# Fitting a minibinder to an AraC effector-binding domain

A tyrosine on one of the target's helices is the landmark of this site: a strand and a helix of the starting binder meet around it. Beside it lies a largely hydrophobic surface of helices and strands, which holds the binder's second helix. The target is a bacterial AraC effector-binding domain-containing protein, possibly a single domain of it, and the binder is an 82-residue minibinder.

Target sequence: MSHAATTPSPALQLEPPRFENGQPLLVSGLRSRYTTETMNNIPAQWQRFAPYIGKIAGQVGRTAYGICWQARDGAGIEYLSGVEVSGFAGLPGEFTVVSVPAQRYVVFPHSRHVSRMYETCDAISKWFSASGYQYAGDDDETPAFFERYSEEFDPCTGMGGMEVWVPIKS

Starting binder: MEEEVLESYRDDETGDYVTLSRKGGKYIVRARINDVDVEYEGDNERLARLFYRALKVMVESGYHLPPLFLVIFFAYMFFFDR

In silico complex, binder last:
Amino acid sequence: MSHAATTPSPALQLEPPRFENGQPLLVSGLRSRYTTETMNNIPAQWQRFAPYIGKIAGQVGRTAYGICWQARDGAGIEYLSGVEVSGFAGLPGEFTVVSVPAQRYVVFPHSRHVSRMYETCDAISKWFSASGYQYAGDDDETPAFFERYSEEFDPCTGMGGMEVWVPIKS
Amino acid sequence: MEEEVLESYRDDETGDYVTLSRKGGKYIVRARINDVDVEYEGDNERLARLFYRALKVMVESGYHLPPLFLVIFFAYMFFFDR
């Protein structure tokens, strides 16, 4: 693992994570493949998706999900911007539906500005090294991780309502 | 040891900026965006350059979205350059 970031942040101590027994979810939205050369286009995918929130047939709640898998060829990632849906009927033609299986997660809240997300990622890495739990992501149908955004998230400020859900083995 | 600036970007209207530099085998990304300071240091050039470019996109657009930063760092922790 590369050297962890040395940040001038006054607190490297982040909120403690929690455990969740995630129930199966159907999530629908926009999905694309990205490489390290094209990942900078993920914000544009969210800008295309965000206006649909609240207007999707069968939408369950208003929580938004960013779901990541490693690309099967190992050269990038697949990323979906979406919301939970109750079924397939009436979805926009460009939307993909994915099934997120029942899975245990460790959940890391992120209460700082989004530009500081590397601090939360560092905490996730250190937590796995110290905790005795094993990472379970990116195994067939299980995502590598997902982001969960409540209505409180504000893209104008880059603050609020952010969580990182990371699969763990039972 | 002396820091060498490799790339930088500043929005003259807001004063927001991001820089990518190199110092003694480390890559450093510094930014000030909406009064939030960022200082990142790491060994991996590709990761540092990708982070710099992600911050630059945020400065240029004014749109502060977390997925890009999380995807970058998570992928490098678990998938790439391990």

All structures and binding effects described here come from computational prediction, with none measured at the bench. Each mutant is made from, and compared with, the reference, meaning the best design so far.

## V36L

Computed binding falls steeply with V36L. In the starting design, V36 on the binder's fourth strand rests against target H113 and R116. The mutant cannot be placed reliably on the target, so its contacts are unknown. Valine's compact, beta-branched shape suits a strand and may fit here better than the longer leucine.

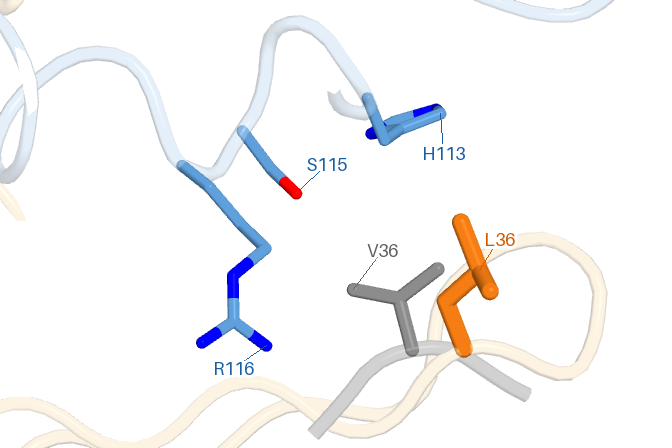
V36L is shown with the old side chain in gray, the new one in orange, and target H113, S115 and R116 in blue. Each close-up shows one of several predicted models, with close polar atoms joined by dashes; a bond that most other predictions lack is treated as absent in the text.

## F51L

F51L, in the binder's first helix, lowers computed binding. Both side chains touch the landmark tyrosine, target Y118, but with leucine the binder shifts and its P66 leaves target V114 and M162. The broad phenyl ring probably makes a better support for the tyrosine.

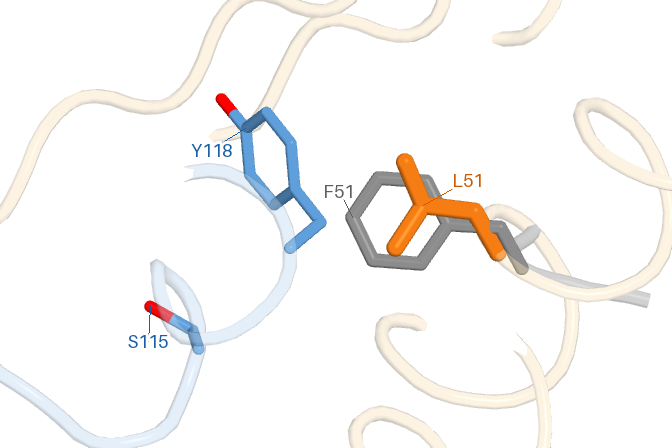
F51L is shown beside target S115 and Y118.

## V71N/R82E

With V71N/R82E, computed binding goes far down. Binder V71, in the second helix, lies against target M39, I77 and Y79, while loop residue R82 has no consistent partner. No dependable pose emerges for the mutant. A polar amide among greasy side chains is a plausible cause, though the charge reversal may also contribute.

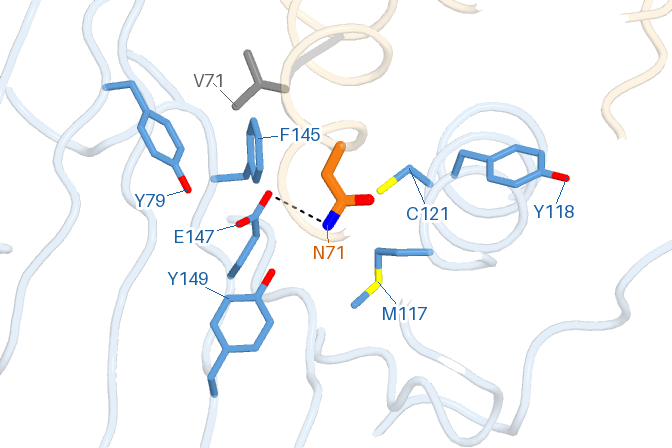
V71N is shown with target residues including Y79, M117, F145 and E147.

## H64F/Y76E

H64F/Y76E leaves computed binding about level, and the starting design remains the reference. Binder H64, in the loop before the second helix, hydrogen-bonds to target H113 and touches G158. Phenylalanine gives up that bond but adds contact with target V114 and T157 as the pose shifts, keeping the backbone hydrogen bond to P155. These changes may cancel. Binder position 76 has no stable contact either way, although an indirect effect is possible.

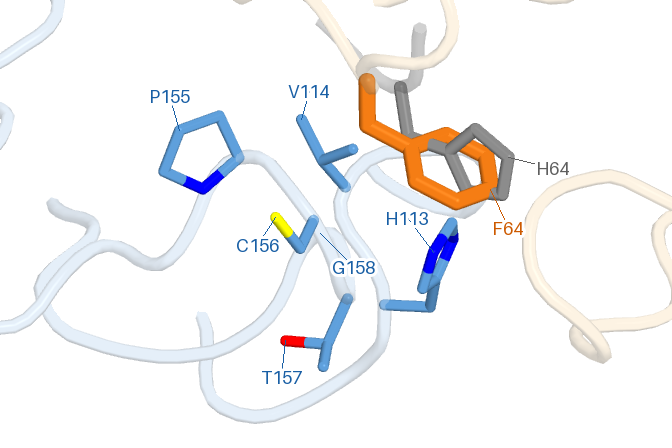
H64F is shown with target H113, V114 and P155 through G158.

## H64Y

Computed binding rises sharply with H64Y, and this mutant becomes the reference. Tyrosine also gives up the hydrogen bond to target H113, but it lies against H113, C156, T157 and G158 and preserves the backbone bond to P155. Elsewhere, binder I33 reaches target S115. A large ring with a polar tip may suit this stretch of target loop.

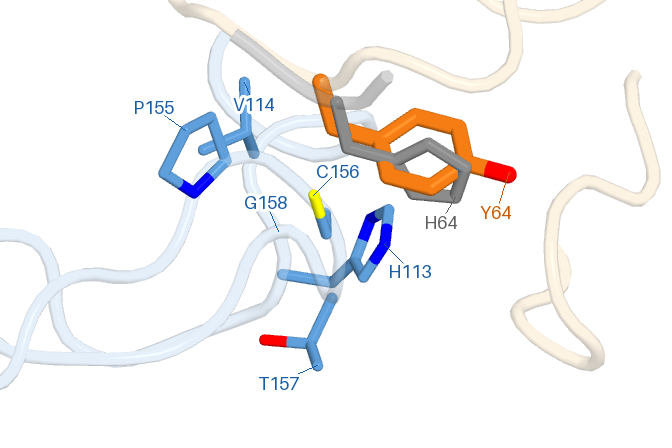
H64Y is shown with target H113, V114 and P155 through G158.

## Y40H

Y40H, on the fourth strand, brings a large drop in computed binding. Histidine still meets target Y118, but the binder moves and its P66 loses target V114 and M117. The smaller, more polar ring seems less able to hold the binder in position.

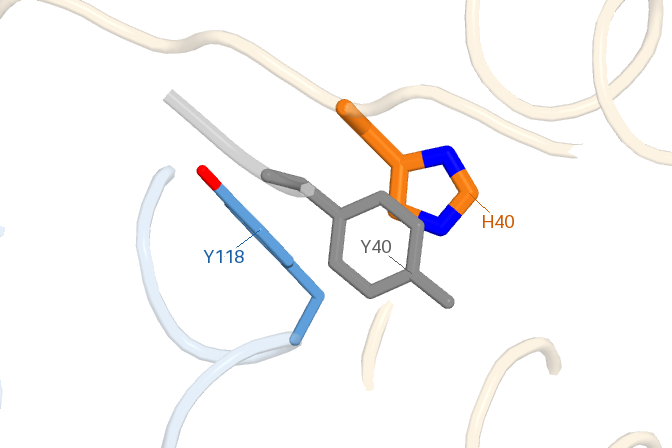
Y40H is shown next to target Y118.

## G25D/F73Y

The pair G25D/F73Y sends computed binding far down. Binder F73, in the second helix, covers target C121, I124 and S125, whereas tyrosine touches C121 and D122. The hydroxyl may draw the ring away from a nonpolar seat. Loop position 25 stays off the interface, but replacing glycine can strain a turn, so this mutant alone cannot assign the loss.

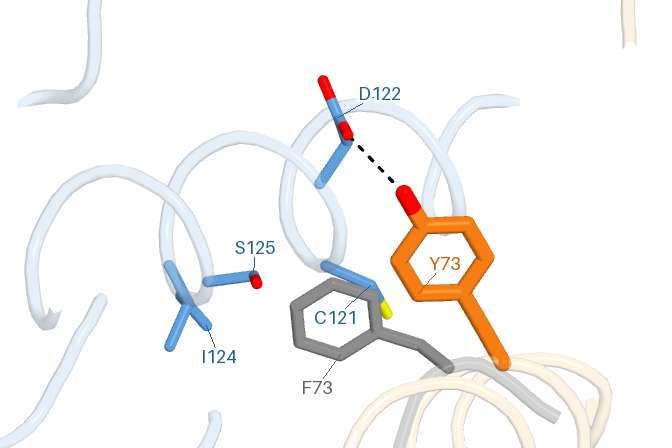
F73Y is shown with target C121, D122, I124 and S125.

## V36N/F73T

Computed binding drops heavily for V36N/F73T. Binder N36 keeps target H113 but loses R116, and T73 keeps C121 but loses I124 and S125. Each substitution replaces a hydrophobic side chain with a more polar one, and either could account for the decline.

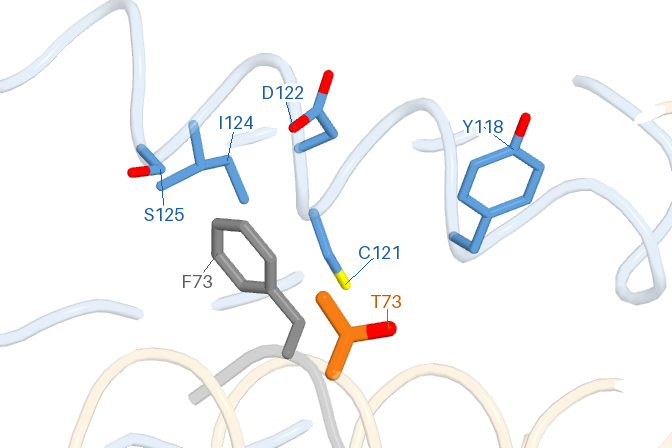
F73T is shown with target Y118, C121, D122, I124 and S125.

## F73Y

On its own, F73Y greatly reduces computed binding. The ring leaves target C121, I124 and S125 and finds no lasting replacement, while contacts rearrange elsewhere. An added hydroxyl is thus enough to do harm without G25D, perhaps because it is costly to bury against this target helix.

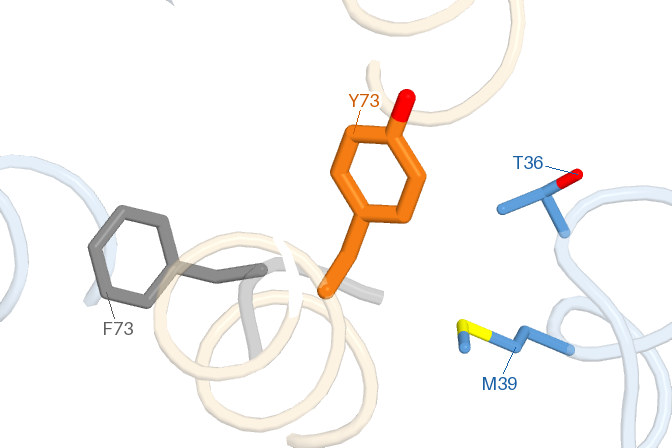
F73Y is shown with target T36 and M39, with the old binder overlaid on the new pose.

## Y40F

Computed binding goes down with Y40F. The ring still contacts target Y118, and the only contact lost is between binder F74 and target I124. This does little to explain the value of the hydroxyl, but tyrosine is favored over both replacements tried here.

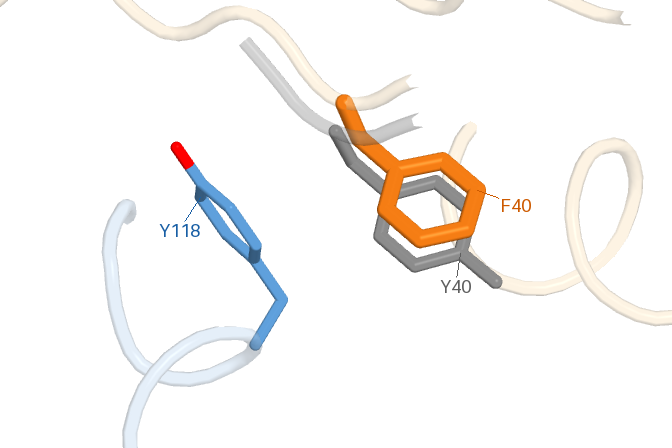
Y40F is shown next to target Y118.

## F74Y

A steep fall in computed binding follows F74Y. In the reference, this second-helix residue sits among target I124, Y135, F145 and V166. Tyrosine keeps F145 but moves toward Q70, I77 and A144 and hydrogen-bonds to D138. The new bond apparently fails to repay the loss of the original hydrophobic seat.

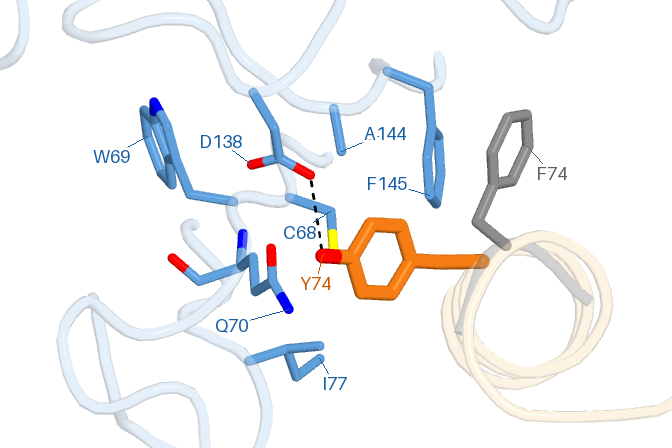
F74Y is shown with target residues including Q70, I77, D138, A144 and F145.

## F78S

F78S cuts computed binding severely. Binder F78, late in the second helix, lies against target F128 and Y135, and serine reaches neither. Binder F80 picks up Y135, but that seems a poor substitute for the original cluster of aromatic rings.

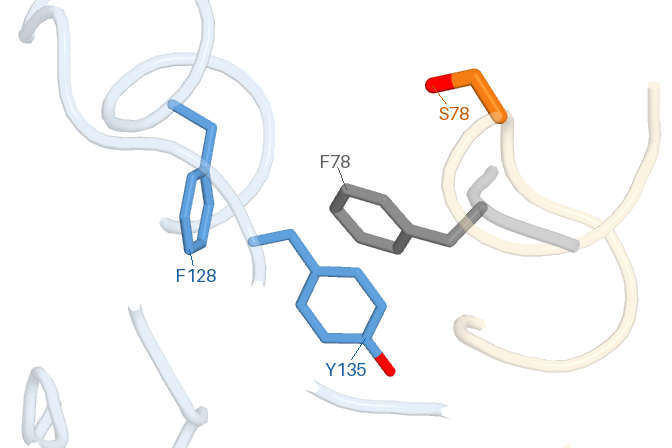
F78S is shown with target F128 and Y135.

## L55F/F69Y

With L55F/F69Y, computed binding goes down by a wide margin. Binder position 55, in the first helix, touches target S115 before and after. Second-helix F69 contacts target S115, M117 and Y118, but tyrosine retains only S115, and the binder shifts. Enlarging two side chains around the same serine may crowd it, though their effects cannot be separated.

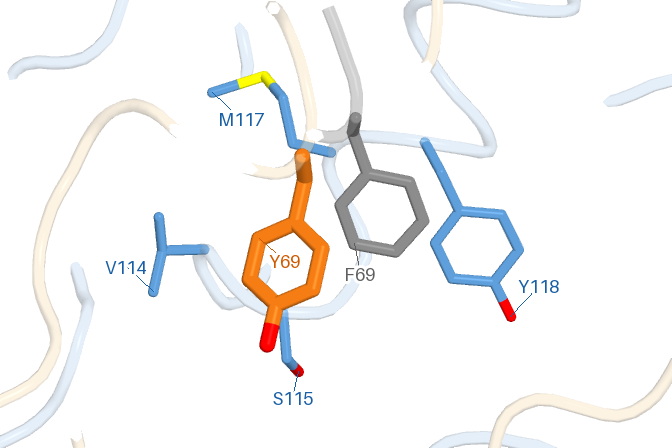
F69Y is shown with target V114, S115, M117 and Y118.

## Y64F

Y64F takes computed binding sharply down. The loop residue keeps its backbone bond to target P155 but trades C156 for V114. The pose moves, and binder I33 and L55 both lose target S115. Although the tyrosine hydroxyl shows no hydrogen bond to the target, it may help orient the ring. That would fit the lack of gain from H64F/Y76E.

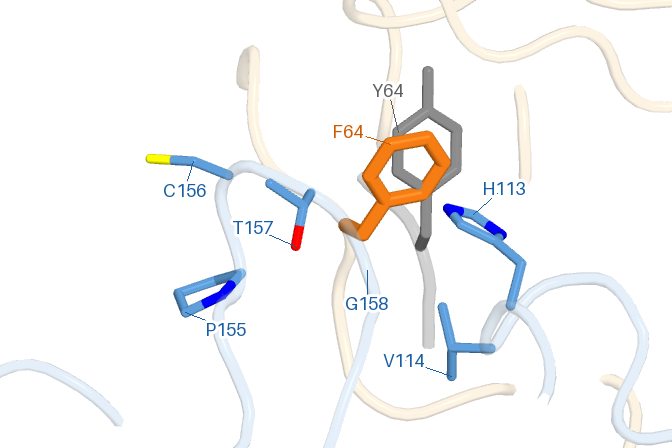
Y64F is shown with target H113, V114 and P155 through G158.

## Y64H/F69I

Computed binding goes up with Y64H/F69I, which becomes the reference. The restored binder H64 regains its hydrogen bond to target H113 and gives up C156 and T157. Binder I69 touches the same target residues as F69 did: S115, M117 and Y118. Nearby, binder F73 gains target Y118 while losing I124, and binder M77 gains C121 and S125. The smaller isoleucine may let the second helix settle more comfortably against the target.

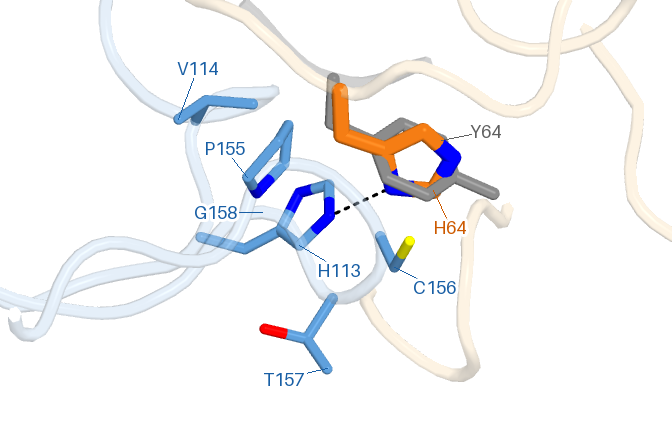
Y64H is shown with target H113, V114 and P155 through G158.

## The resulting design: F69I

The best design overall is this last reference: MEEEVLESYRDDETGDYVTLSRKGGKYIVRARINDVDVEYEGDNERLARLFYRALKVMVESGYHLPPLILVIFFAYMFFFDR

Because position 64 has returned to histidine, F69I is the only substitution carried through. Computed binding is far above that of the starting design, and this comparison isolates F69I as the cause. Y64 and I69 are never tested together, so whether their benefits add is unknown.

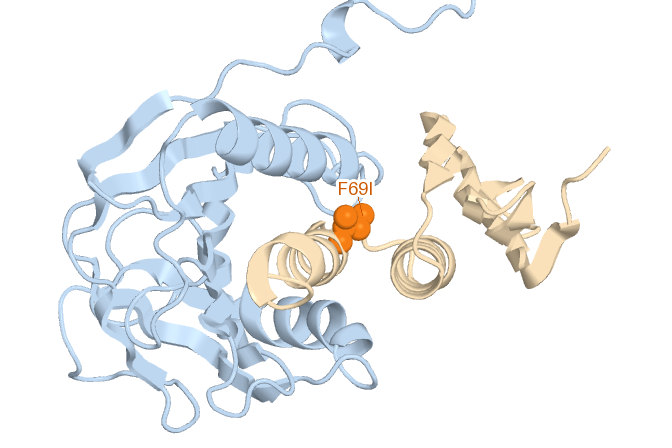
The final complex is shown with the target in pale blue, the binder in pale orange and the F69I side chain as orange spheres.

## What this target wants from a binder

The predictions favor a hydrophobic second helix as the core of the interface. Binder L70 lies against target M117 and F145, and binder V71 against target M39 and I77. Isoleucine is preferred to phenylalanine at binder position 69. Phenylalanine is favored at 73, against target C121, at 74, against I124, F145 and V166, and at 78, against F128 and Y135.

Around that core, the predictions favor binder Y40 and F51 as aromatic partners for target Y118, and a compact V36 beside target H113 and R116. Binder position 64 holds target P155 through its backbone. Tyrosine does best there alongside F69, while histidine serves in the best design.

The changes to avoid, by these predictions, are hydroxyls on the rings at binder positions 73 and 74, smaller side chains at 40, 51 and 78, and leucine at 36. Polar residues at 36 and 71, threonine at 73 and extra bulk at 55 and 69 also look unfavorable, though that evidence comes only from paired substitutions.